# Changes to a minibinder against a Deinococcus cupin

The target is a Cupin 2 conserved barrel domain-containing protein from Deinococcus.

Target sequence: MSESRPDRPHPIALHRYDLAAQLARLRSEAPLREHGRDSLTLVRDADFTLLLMVLVTGQGLPEHTAPGPISVLVLDGRVAFSSQGQRLELGPHGLVTLPARVPHEVVALENSAILITIAVPVTHTDAQGLEQERRLRSGQPGGSPDLRP

Starting binder sequence: SEEVEEVARRAREVAREGKRTGDYEGARRALEEIAREHNAPLLPLPNPKYILFLDDASFDIDPRAGKLKVYLSR

Modelled complex:
């Protein structure tokens, strides 16, 4: 019985992930064999995404952008990470970060697993949405922080 | 799952409409709305194409071809 409606974030609690187990699962599944890529989204929050991805040699994500800052951590294998004329080769524990909307490409040089974080801060609601939140709670006890986050 | 089926149906419709009309900006906006409603990453690619990620499914979406491909991770 699923009630995960998309119009607001799910309640958040402490969650533990076993990445070794998740990687074993992804590596056993048909999309990796058929397309050379498979993924599992571990966290889908309004402002935070955590994506686990496995890639066969030669596969990857063609040049693209993300709407927020990203990190890419290599868990095993080796990838080439390219952005704006730079190409970096990353092995296990290699980590890169990029600001929002910077074009980049990832290509697996070996069968690889990577962990992608996308931070999607307050982006498109703009300051007016934050101002309305402040008004709705103005005058409340609570005191100093009239906003949040 | 119910969410995967709903997103697949909606995204397929967006891709088909994009092919039928040639309105790829409309397709982009519709996919961004779906992604926002589901708190799901949407990666834009050239052409344009898109990858949308749910918990254990992803979707390759091609408005020029009017097609959607669903990948289930179990």
């Amino acid at each position: 019985m699923s009630e995960s409606r998309p119009d607001r974030p799910h309640p958040i609690a402490l969650h533990r992930y076993d990445l070794a187990a998740q990687l074993a699962r992804l590596r056993s599944e048909a999309p990796l064999r058929e397309h050379g890529r498979d993924s599992l989204t571990l966290v889908r929050d309004a402002d935070f995404t955590l994506l686990l991805m496995v890639l066969v040699t030669g596969q990857g994500l063609p040049e693209h952008t993300a709407p927020g800052p990203i990190s890419v951590l290599v868990l095993d294998g080796r990838v080439a990470f390219s952005s704006q004329g730079q190409r970096l080769e990353l092995g296990p524990h290699g980590l890169v970060t990029l600001p929002a909307r910077v074009p980049h490409e990832v290509v697996a040089l070996e069968n690889s697993a990577i962990l992608i974080t996308i931070a999607v801060p307050v982006t498109h609601t703009d300051a007016q949405g934050l101002e309305q939140e402040r008004r709705l709670r103005s005058g409340q006890p609570g005191g100093s922080p009239d906003l949040r986050p | 799952s119910e969410e995967v089926e709903e997103v697949a149906r909606r995204a397929r419709e967006v891709a088909r409409e994009g092919k039928r009309t040639g309105d790829y900006e409309g397709a982009r906006r519709a996919l961004e709305e779906i992604a926002r409603e589901h708190n799901a990453p949407l990666l834009p690619l050239p052409n344009p194409k898109y990858i949308l990620f749910l918990d254990d499914a992803s979707f390759d979406i091609d408005p020029r071809a009017g097609k959607l491909k669903v990948y289930l991770s179990r």

The structures and binding effects described here, however plausible, are computed rather than measured.

## 1. I to L at position 51 and L to V at position 72

With I to L at position 51 and L to V at position 72, the binder ranks about level with the starting design. Residue 51, on the binder's second strand, rests against target R37 whether it is isoleucine or leucine. Binder L72 only grazes target P31, and the shorter valine gives up that touch. Both changes keep a hydrophobic side chain and disturb little, and the starting design remains the running best.

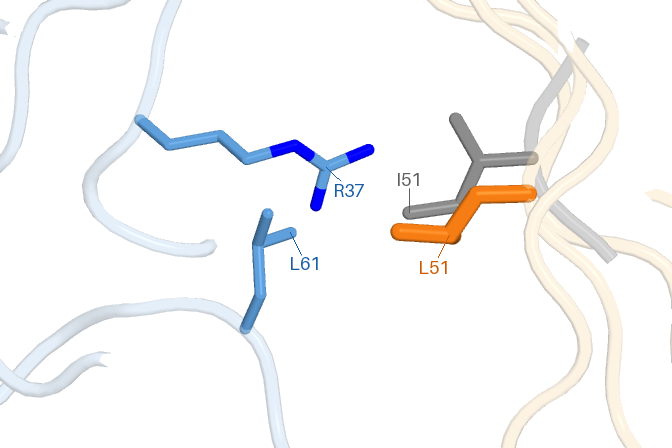
I to L at binder position 51 beside target R37 and L61, with the old side chain in gray, the new one in orange and the target residues in blue. Here and below, any dashes link polar atoms that lie close in one sampled model; only those that persist from model to model count as bonds in the text.

## 2. P to E at position 44

Changing P to E at position 44 puts the mutant far ahead in the prediction. The proline, in the binder's first strand, only brushes target H64 and T65, whereas the glutamate makes a backbone-to-backbone hydrogen bond with T65. Nearby, binder P41 gains contact with target I118, and binder L43 with target A66.

Proline has no amide hydrogen to donate and restricts the backbone, so it often pairs poorly in a strand. The gain may therefore owe as much to removing proline as to adding glutamate. This mutant becomes the running best.

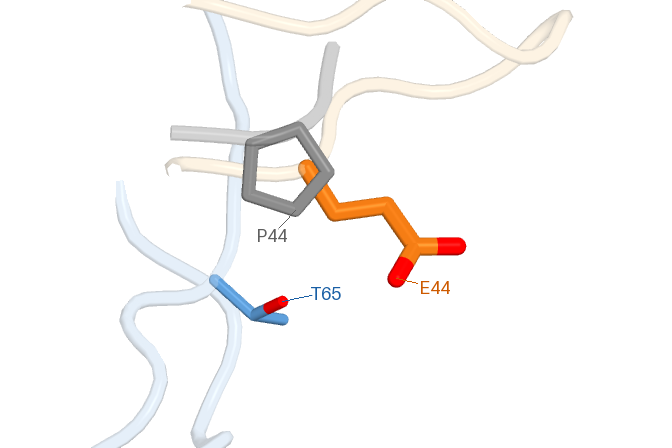
P to E at binder position 44, shown with target T65.

## 3. N to F at position 39

The mutant with N to F at position 39 ranks lower than the running best. Binder N39, in the loop after the second helix, lies against target R44 and D45. Phenylalanine finds no lasting partner, and the binder docks differently. A large nonpolar ring is probably a poor substitute for a small amide beside these charged residues. The asparagine stays.

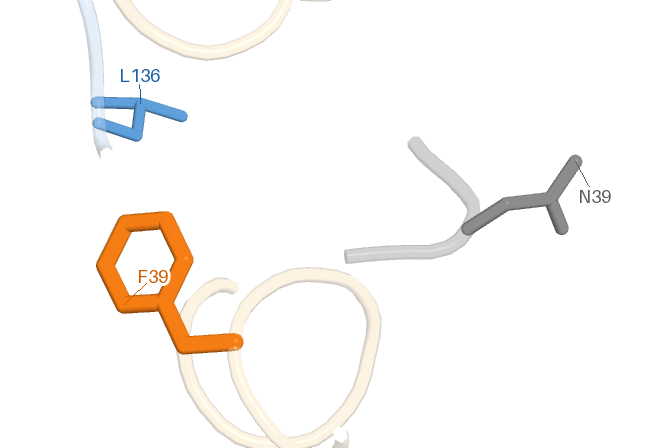
N to F at binder position 39 with target L136, the old binder superimposed on the new pose.

## 4. E to Q at position 37

E to Q at position 37 leaves the ranking essentially unchanged. This residue belongs to the binder's second helix and has no persistent contact with the target as either acid or amide. Its negative charge seems to matter little, and the change is not kept.

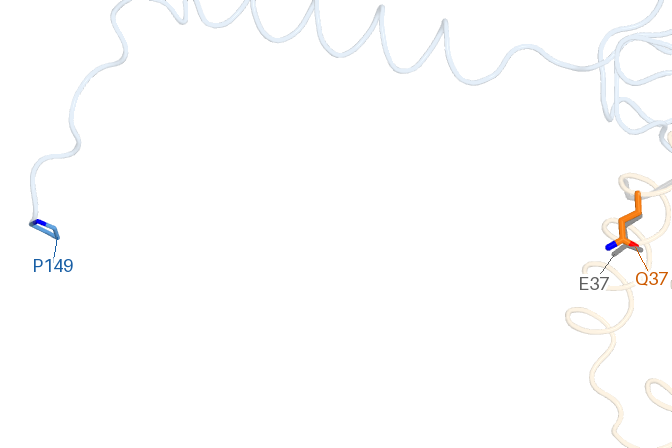
E to Q at binder position 37, shown with target P149.

## 5. L to A at position 45

After L to A at position 45, the mutant comes out about even with the running best. The leucine, on the binder's first strand, touches target P62 and H64, while alanine reaches only H64. Elsewhere, binder Y71 picks up target R37, and binder R74 gains a backbone hydrogen bond to target E29. Either the P62 contact is worth little or these gains offset it. The running best keeps its leucine.

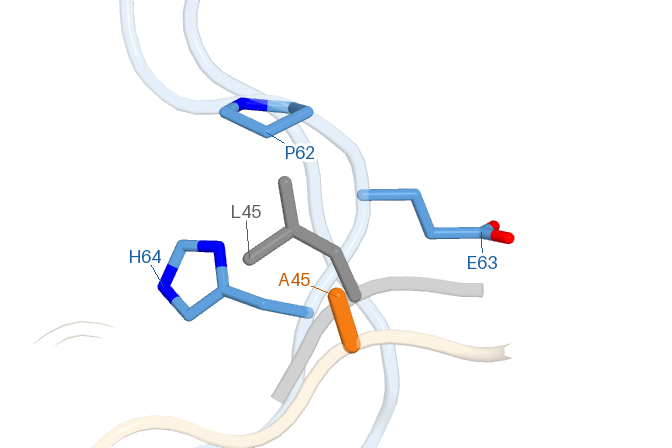
L to A at binder position 45, alongside target P62, E63 and H64.

## 6. K to Q at position 69

The prediction hardly moves for K to Q at position 69. Neither side chain engages the target consistently from this site on the binder's fourth strand, so removing the positive charge breaks no evident interaction. The running best is unchanged.

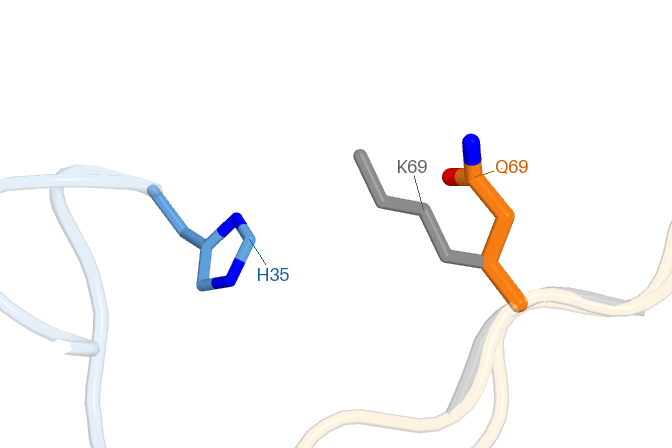
K to Q at binder position 69, shown with target H35.

## 7. L to I at position 43 and D to E at position 60

Together, L to I at position 43 and D to E at position 60 rank far lower. On the binder's first strand, isoleucine keeps the leucine's contacts with target H64 and A66 and adds target L61. On the third strand, binder D60 forms a salt bridge with target R37, which the glutamate fails to hold.

The lost bridge is the more visible suspect, since an extra methylene can carry the same charge out of position. Isoleucine's branching next to the backbone could also cost something, and this mutant cannot separate the two. Neither change is kept.

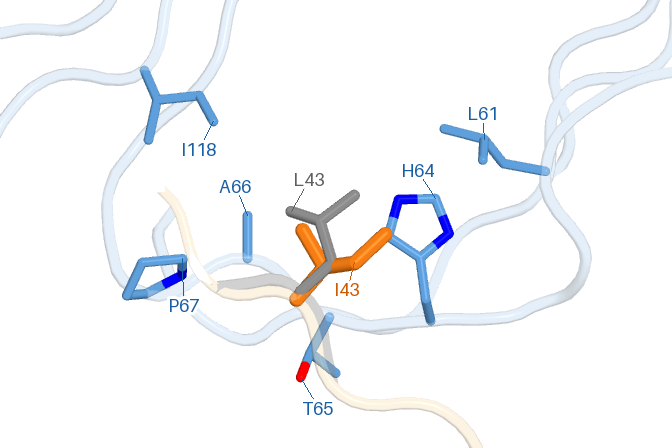
L to I at binder position 43, among target L61, H64, A66 and their neighbours.

## 8. L to E at position 43 and I to L at position 51

Combining L to E at position 43 with I to L at position 51 leaves the mutant far behind in the prediction. In the running best, binder L43 sits against target H64 and A66, and binder I51 lightly touches target R37 and L61. The mutant cannot be placed reliably on the target, so there are no new contacts to read.

Leucine at position 51 is tolerated in mutant 1, which points suspicion at the glutamate. A carboxylate would be costly to strip of water on a largely nonpolar patch. Both changes are dropped.

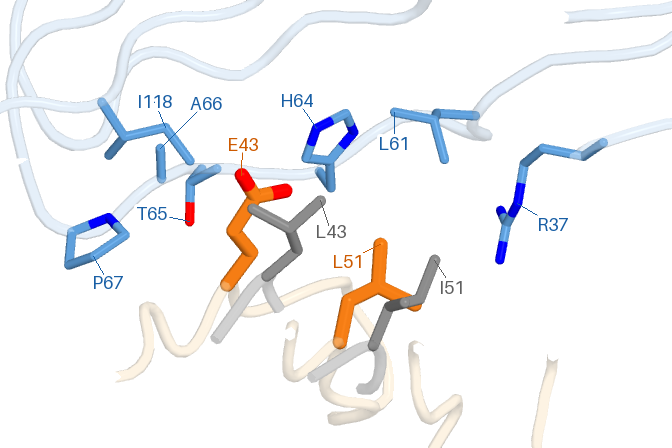
L to E at binder position 43 and I to L at position 51, with target residues including R37, L61, H64 and A66.

## 9. R to K at position 36

R to K at position 36 gives a near tie with the running best. The change preserves a positive charge on the binder's second helix, where neither residue holds on to the target. Like the neighbouring position 37, this site appears peripheral, and the arginine stays.

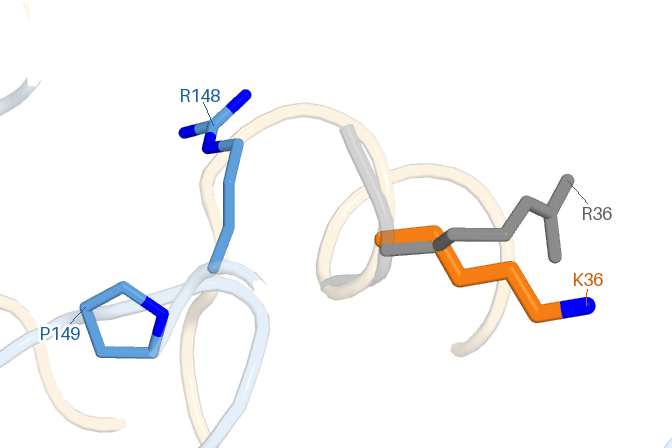
R to K at binder position 36, shown with target R148 and P149.

## 10. I to V at position 51

With I to V at position 51, the binder ranks lower. The isoleucine makes glancing contact with target R37 and L61, and valine, a carbon shorter, retains only the touch on R37. Since leucine is tolerated here in mutant 1, side-chain size may matter more than branching, although contacts this faint explain the drop only weakly. Isoleucine is retained.

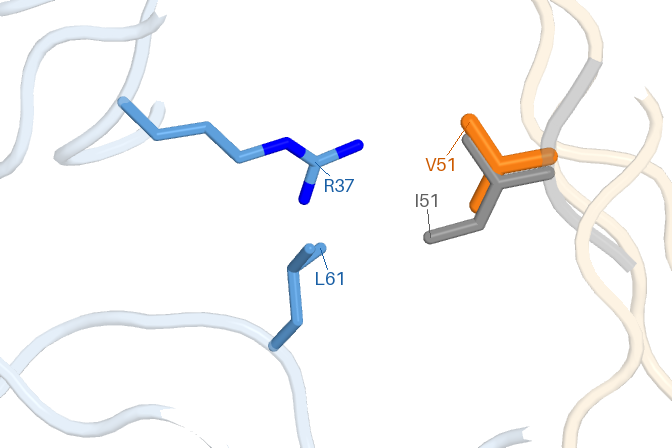
I to V at binder position 51, beside target R37 and L61.

## 11. L to D at position 54

The mutant carrying L to D at position 54 comes out behind in the prediction. Binder L54, on the second strand, has a backbone hydrogen bond to target T41. Aspartate instead forms a salt bridge with target R44, and binder D55 picks up a backbone bond to T41. Meanwhile binder S73 loses its hydrogen bonds to target D38 and the backbone of target S39.

The new charge pair apparently does not repay what is disturbed, perhaps because a surface salt bridge must compete with water. The change is set aside.

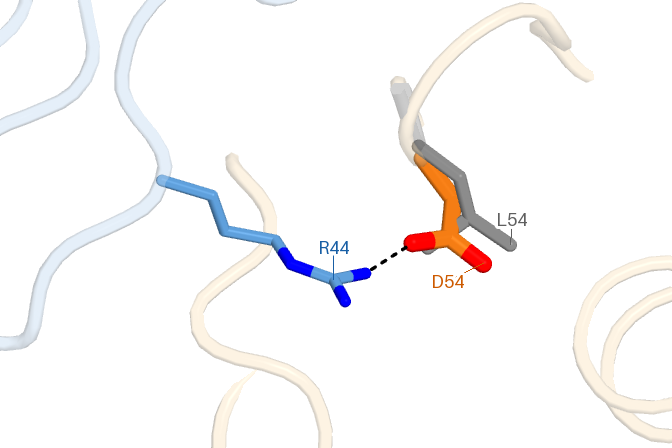
L to D at binder position 54, shown with target R44.

## 12. P to V at position 41 and L to V at position 54

P to V at position 41, paired with L to V at position 54, ranks on a par with the running best. Valine in the binder's loop covers target T49 and I118 just as the proline does. Binder V54 only skims target T41 and R44, and the backbone bond to T41 again passes to binder D55. Binder S73 loses its bond to target S39 but keeps the one to D38.

Set beside mutant 11, this suggests that the trouble there lies in the added charge or the lost bond to target D38. Neither valine is carried forward.

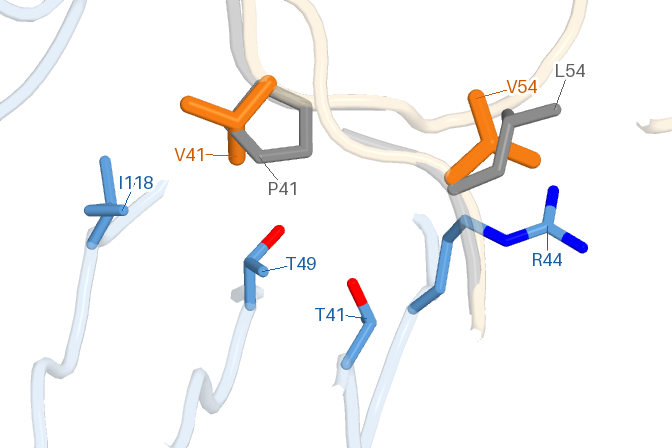
P to V at binder position 41 and L to V at position 54, with target T41, R44, T49 and I118.

## 13. E to R at position 32

Changing E to R at position 32 makes the mutant rank higher. The glutamate, on the binder's second helix, has only marginal contact with target R101, and arginine puts a positive charge close to that same positive residue. This would ordinarily be unfavourable, so the local contacts do not explain the result. Binder L43 does gain contact with target L61, which may reflect a small shift in seating. The mutant, carrying both R32 and E44, is the new running best.

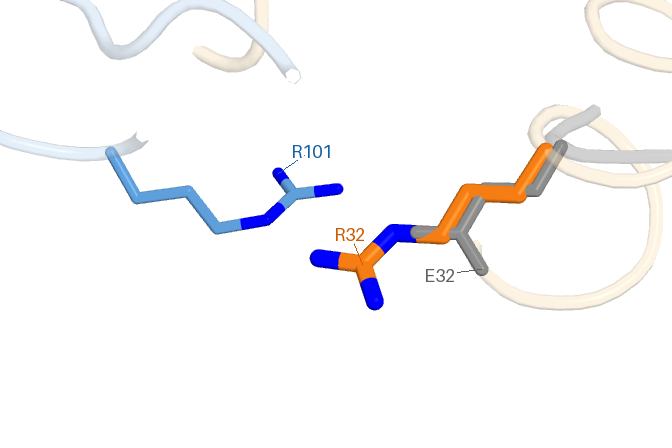
E to R at binder position 32, next to target R101.

## 14. Y to T at position 71

Y to T at position 71 sends the mutant far behind in the prediction. The tyrosine, on the binder's fourth strand, lies against target H35, and with threonine no dependable docking emerges. Threonine keeps a hydroxyl but has neither the reach nor the flat face of a ring, so the aromatic contact with the histidine is probably an anchor. The running best keeps Y71.

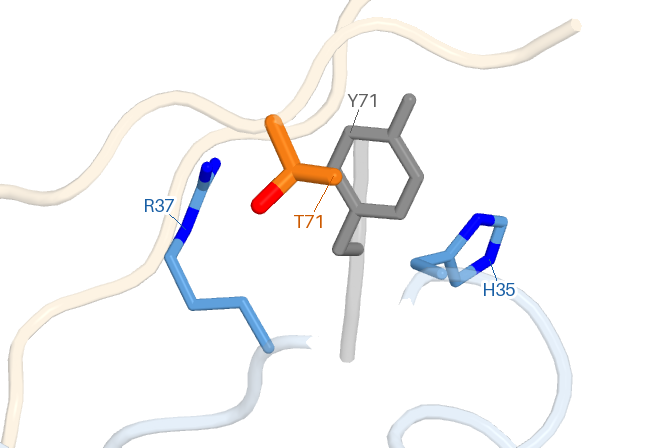
Y to T at binder position 71 near target H35 and R37, with the mutant superimposed on the earlier design's pose.

## 15. L to F at position 43 and L to V at position 72

The mutant with L to F at position 43 and L to V at position 72 comes out ahead in the prediction. Phenylalanine keeps the leucine's contacts with target L61, H64 and A66 and extends to P67 and I118. Binder residue 72 just grazes target P31 in either form. The backbone bond to target T41 moves from binder L54 to D55, and binder S73 lets go of target S39.

Fuller coverage of a mostly hydrophobic patch by the ring is the likeliest explanation, particularly as mutant 1 carries V72 without benefit, but neither change is tested alone. Both enter the running best.

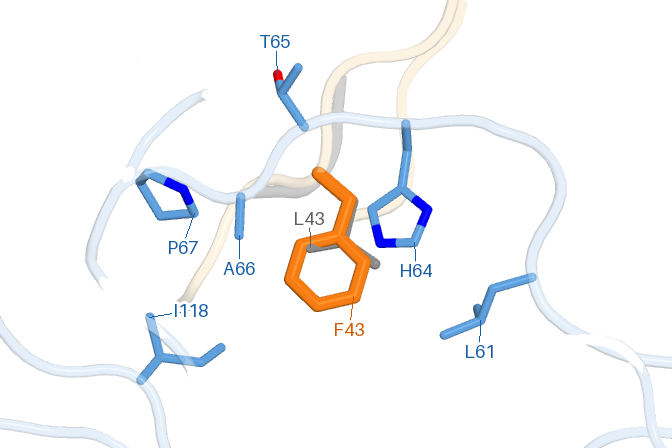
L to F at binder position 43, among target L61, H64, T65, A66, P67 and I118.

## 16. N to L at position 39 and R to F at position 74

With N to L at position 39 and R to F at position 74, the binder ranks far lower. Leucine loses the asparagine's contacts with target R44 and D45. At the binder's C terminus, the backbone hydrogen bond from R74 to target E29 gives way to a faint touch between phenylalanine and target P31. The whole binder also adopts a different pose, so either change could be responsible, and neither is kept.

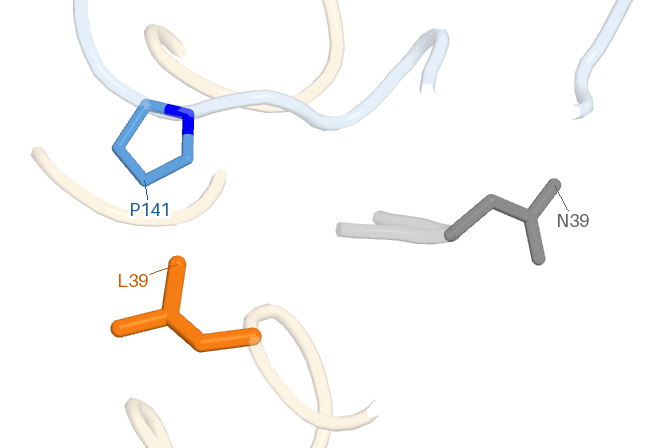
N to L at binder position 39 with target P141, the old binder superimposed on the new pose.

## 17. N to L at position 39

On its own, N to L at position 39 also falls far behind in the prediction. Where the asparagine nestles against target R44 and D45, the leucine mutant yields no trustworthy placement. This change alone is thus enough for a large drop, and the effect of F74 in mutant 16 remains unknown.

Leucine is much closer to asparagine in size than phenylalanine is, yet both rank lower. Polarity therefore seems to be what this charged stretch of the target needs, and binder N39 stays.

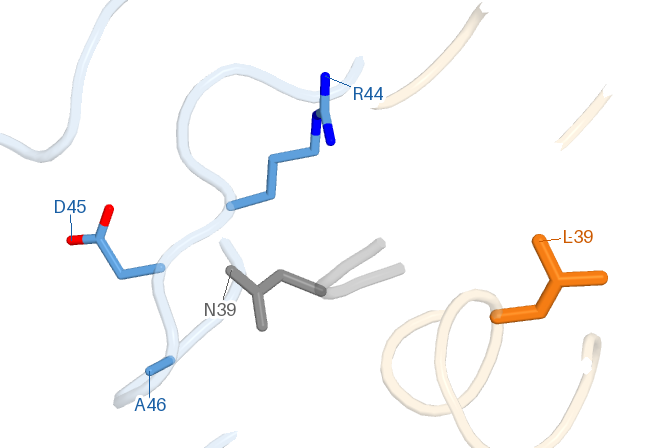
N to L at binder position 39 beside target R44, D45 and A46, with the mutant overlaid on the earlier design's pose.

## 18. L to R at position 42 and D to P at position 56

The pairing of L to R at position 42 with D to P at position 56 ranks far lower. Binder L42, in the first strand, makes only light contact with target T65 and P67, as does binder D56, in a loop, with target S39 and L40. The mutant's position on the target is too uncertain to interpret.

Proline could distort the backbone next to binder D55, or arginine could unsettle the strand carrying binder F43, but the contacts do not identify a cause. Neither change is adopted.

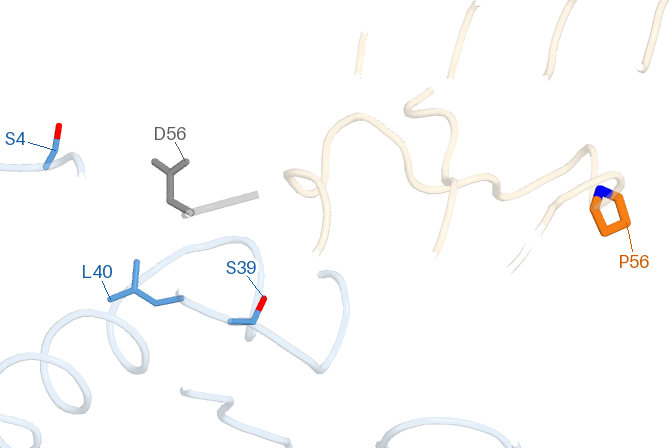
D to P at binder position 56 with target S4, S39 and L40, the mutant overlaid on the earlier design's pose.

## The final design and what the target favors

The overall best is mutant 15, which ranks far higher than the starting design and has a confidently predicted interface. It carries E to R at position 32, L to F at position 43, P to E at position 44 and L to V at position 72.

Final binder sequence: SEEVEEVARRAREVAREGKRTGDYEGARRALREIAREHNAPLFELPNPKYILFLDDASFDIDPRAGKLKVYVSR

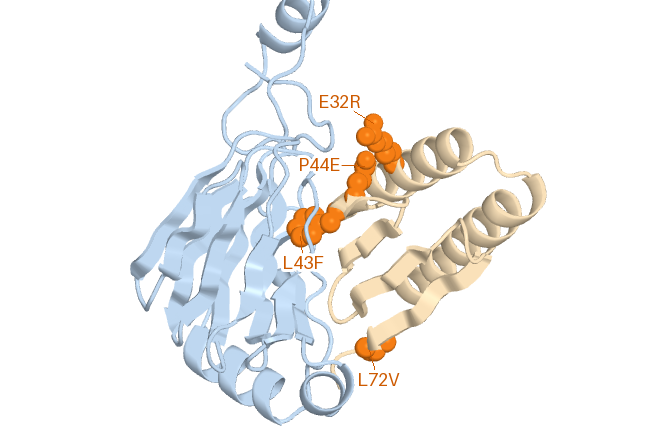
The whole final complex, with the target in pale blue, the binder in pale orange and the side chains that differ from the start as orange spheres.

The predictions favor a binder whose first strand can pair with the backbone of target T65. Glutamate at position 44 does this where proline does not, and in the final model it also forms a salt bridge with target R101. Position 43 appears to want a large hydrophobic side chain, with phenylalanine spanning target L61, H64, A66, P67 and I118. The flanking sites are more forgiving, accepting valine at 41 and alanine at 45.

Elsewhere, the predictions favor a small polar asparagine at 39 against target R44 and D45, an aromatic ring at 71 against target H35, and a side chain of isoleucine or leucine size at 51. Aspartate at 60 probably has the length needed to meet target R37, while arginine at 32 is preferred for reasons that remain unclear. In the final model, binder F53 also covers target S39, L51 and M53, binder D55 bonds to target T41, and binder E3 and D55 pair with target R44, though no mutant tests these positions.

The predictions argue against nonpolar replacements at binder position 39, proline at 44, valine at 51, aspartate at 54 and loss of the ring at 71. Glutamate at 43 or 60, arginine at 42 and proline at 56 are also best avoided, although the evidence against each comes only from paired changes.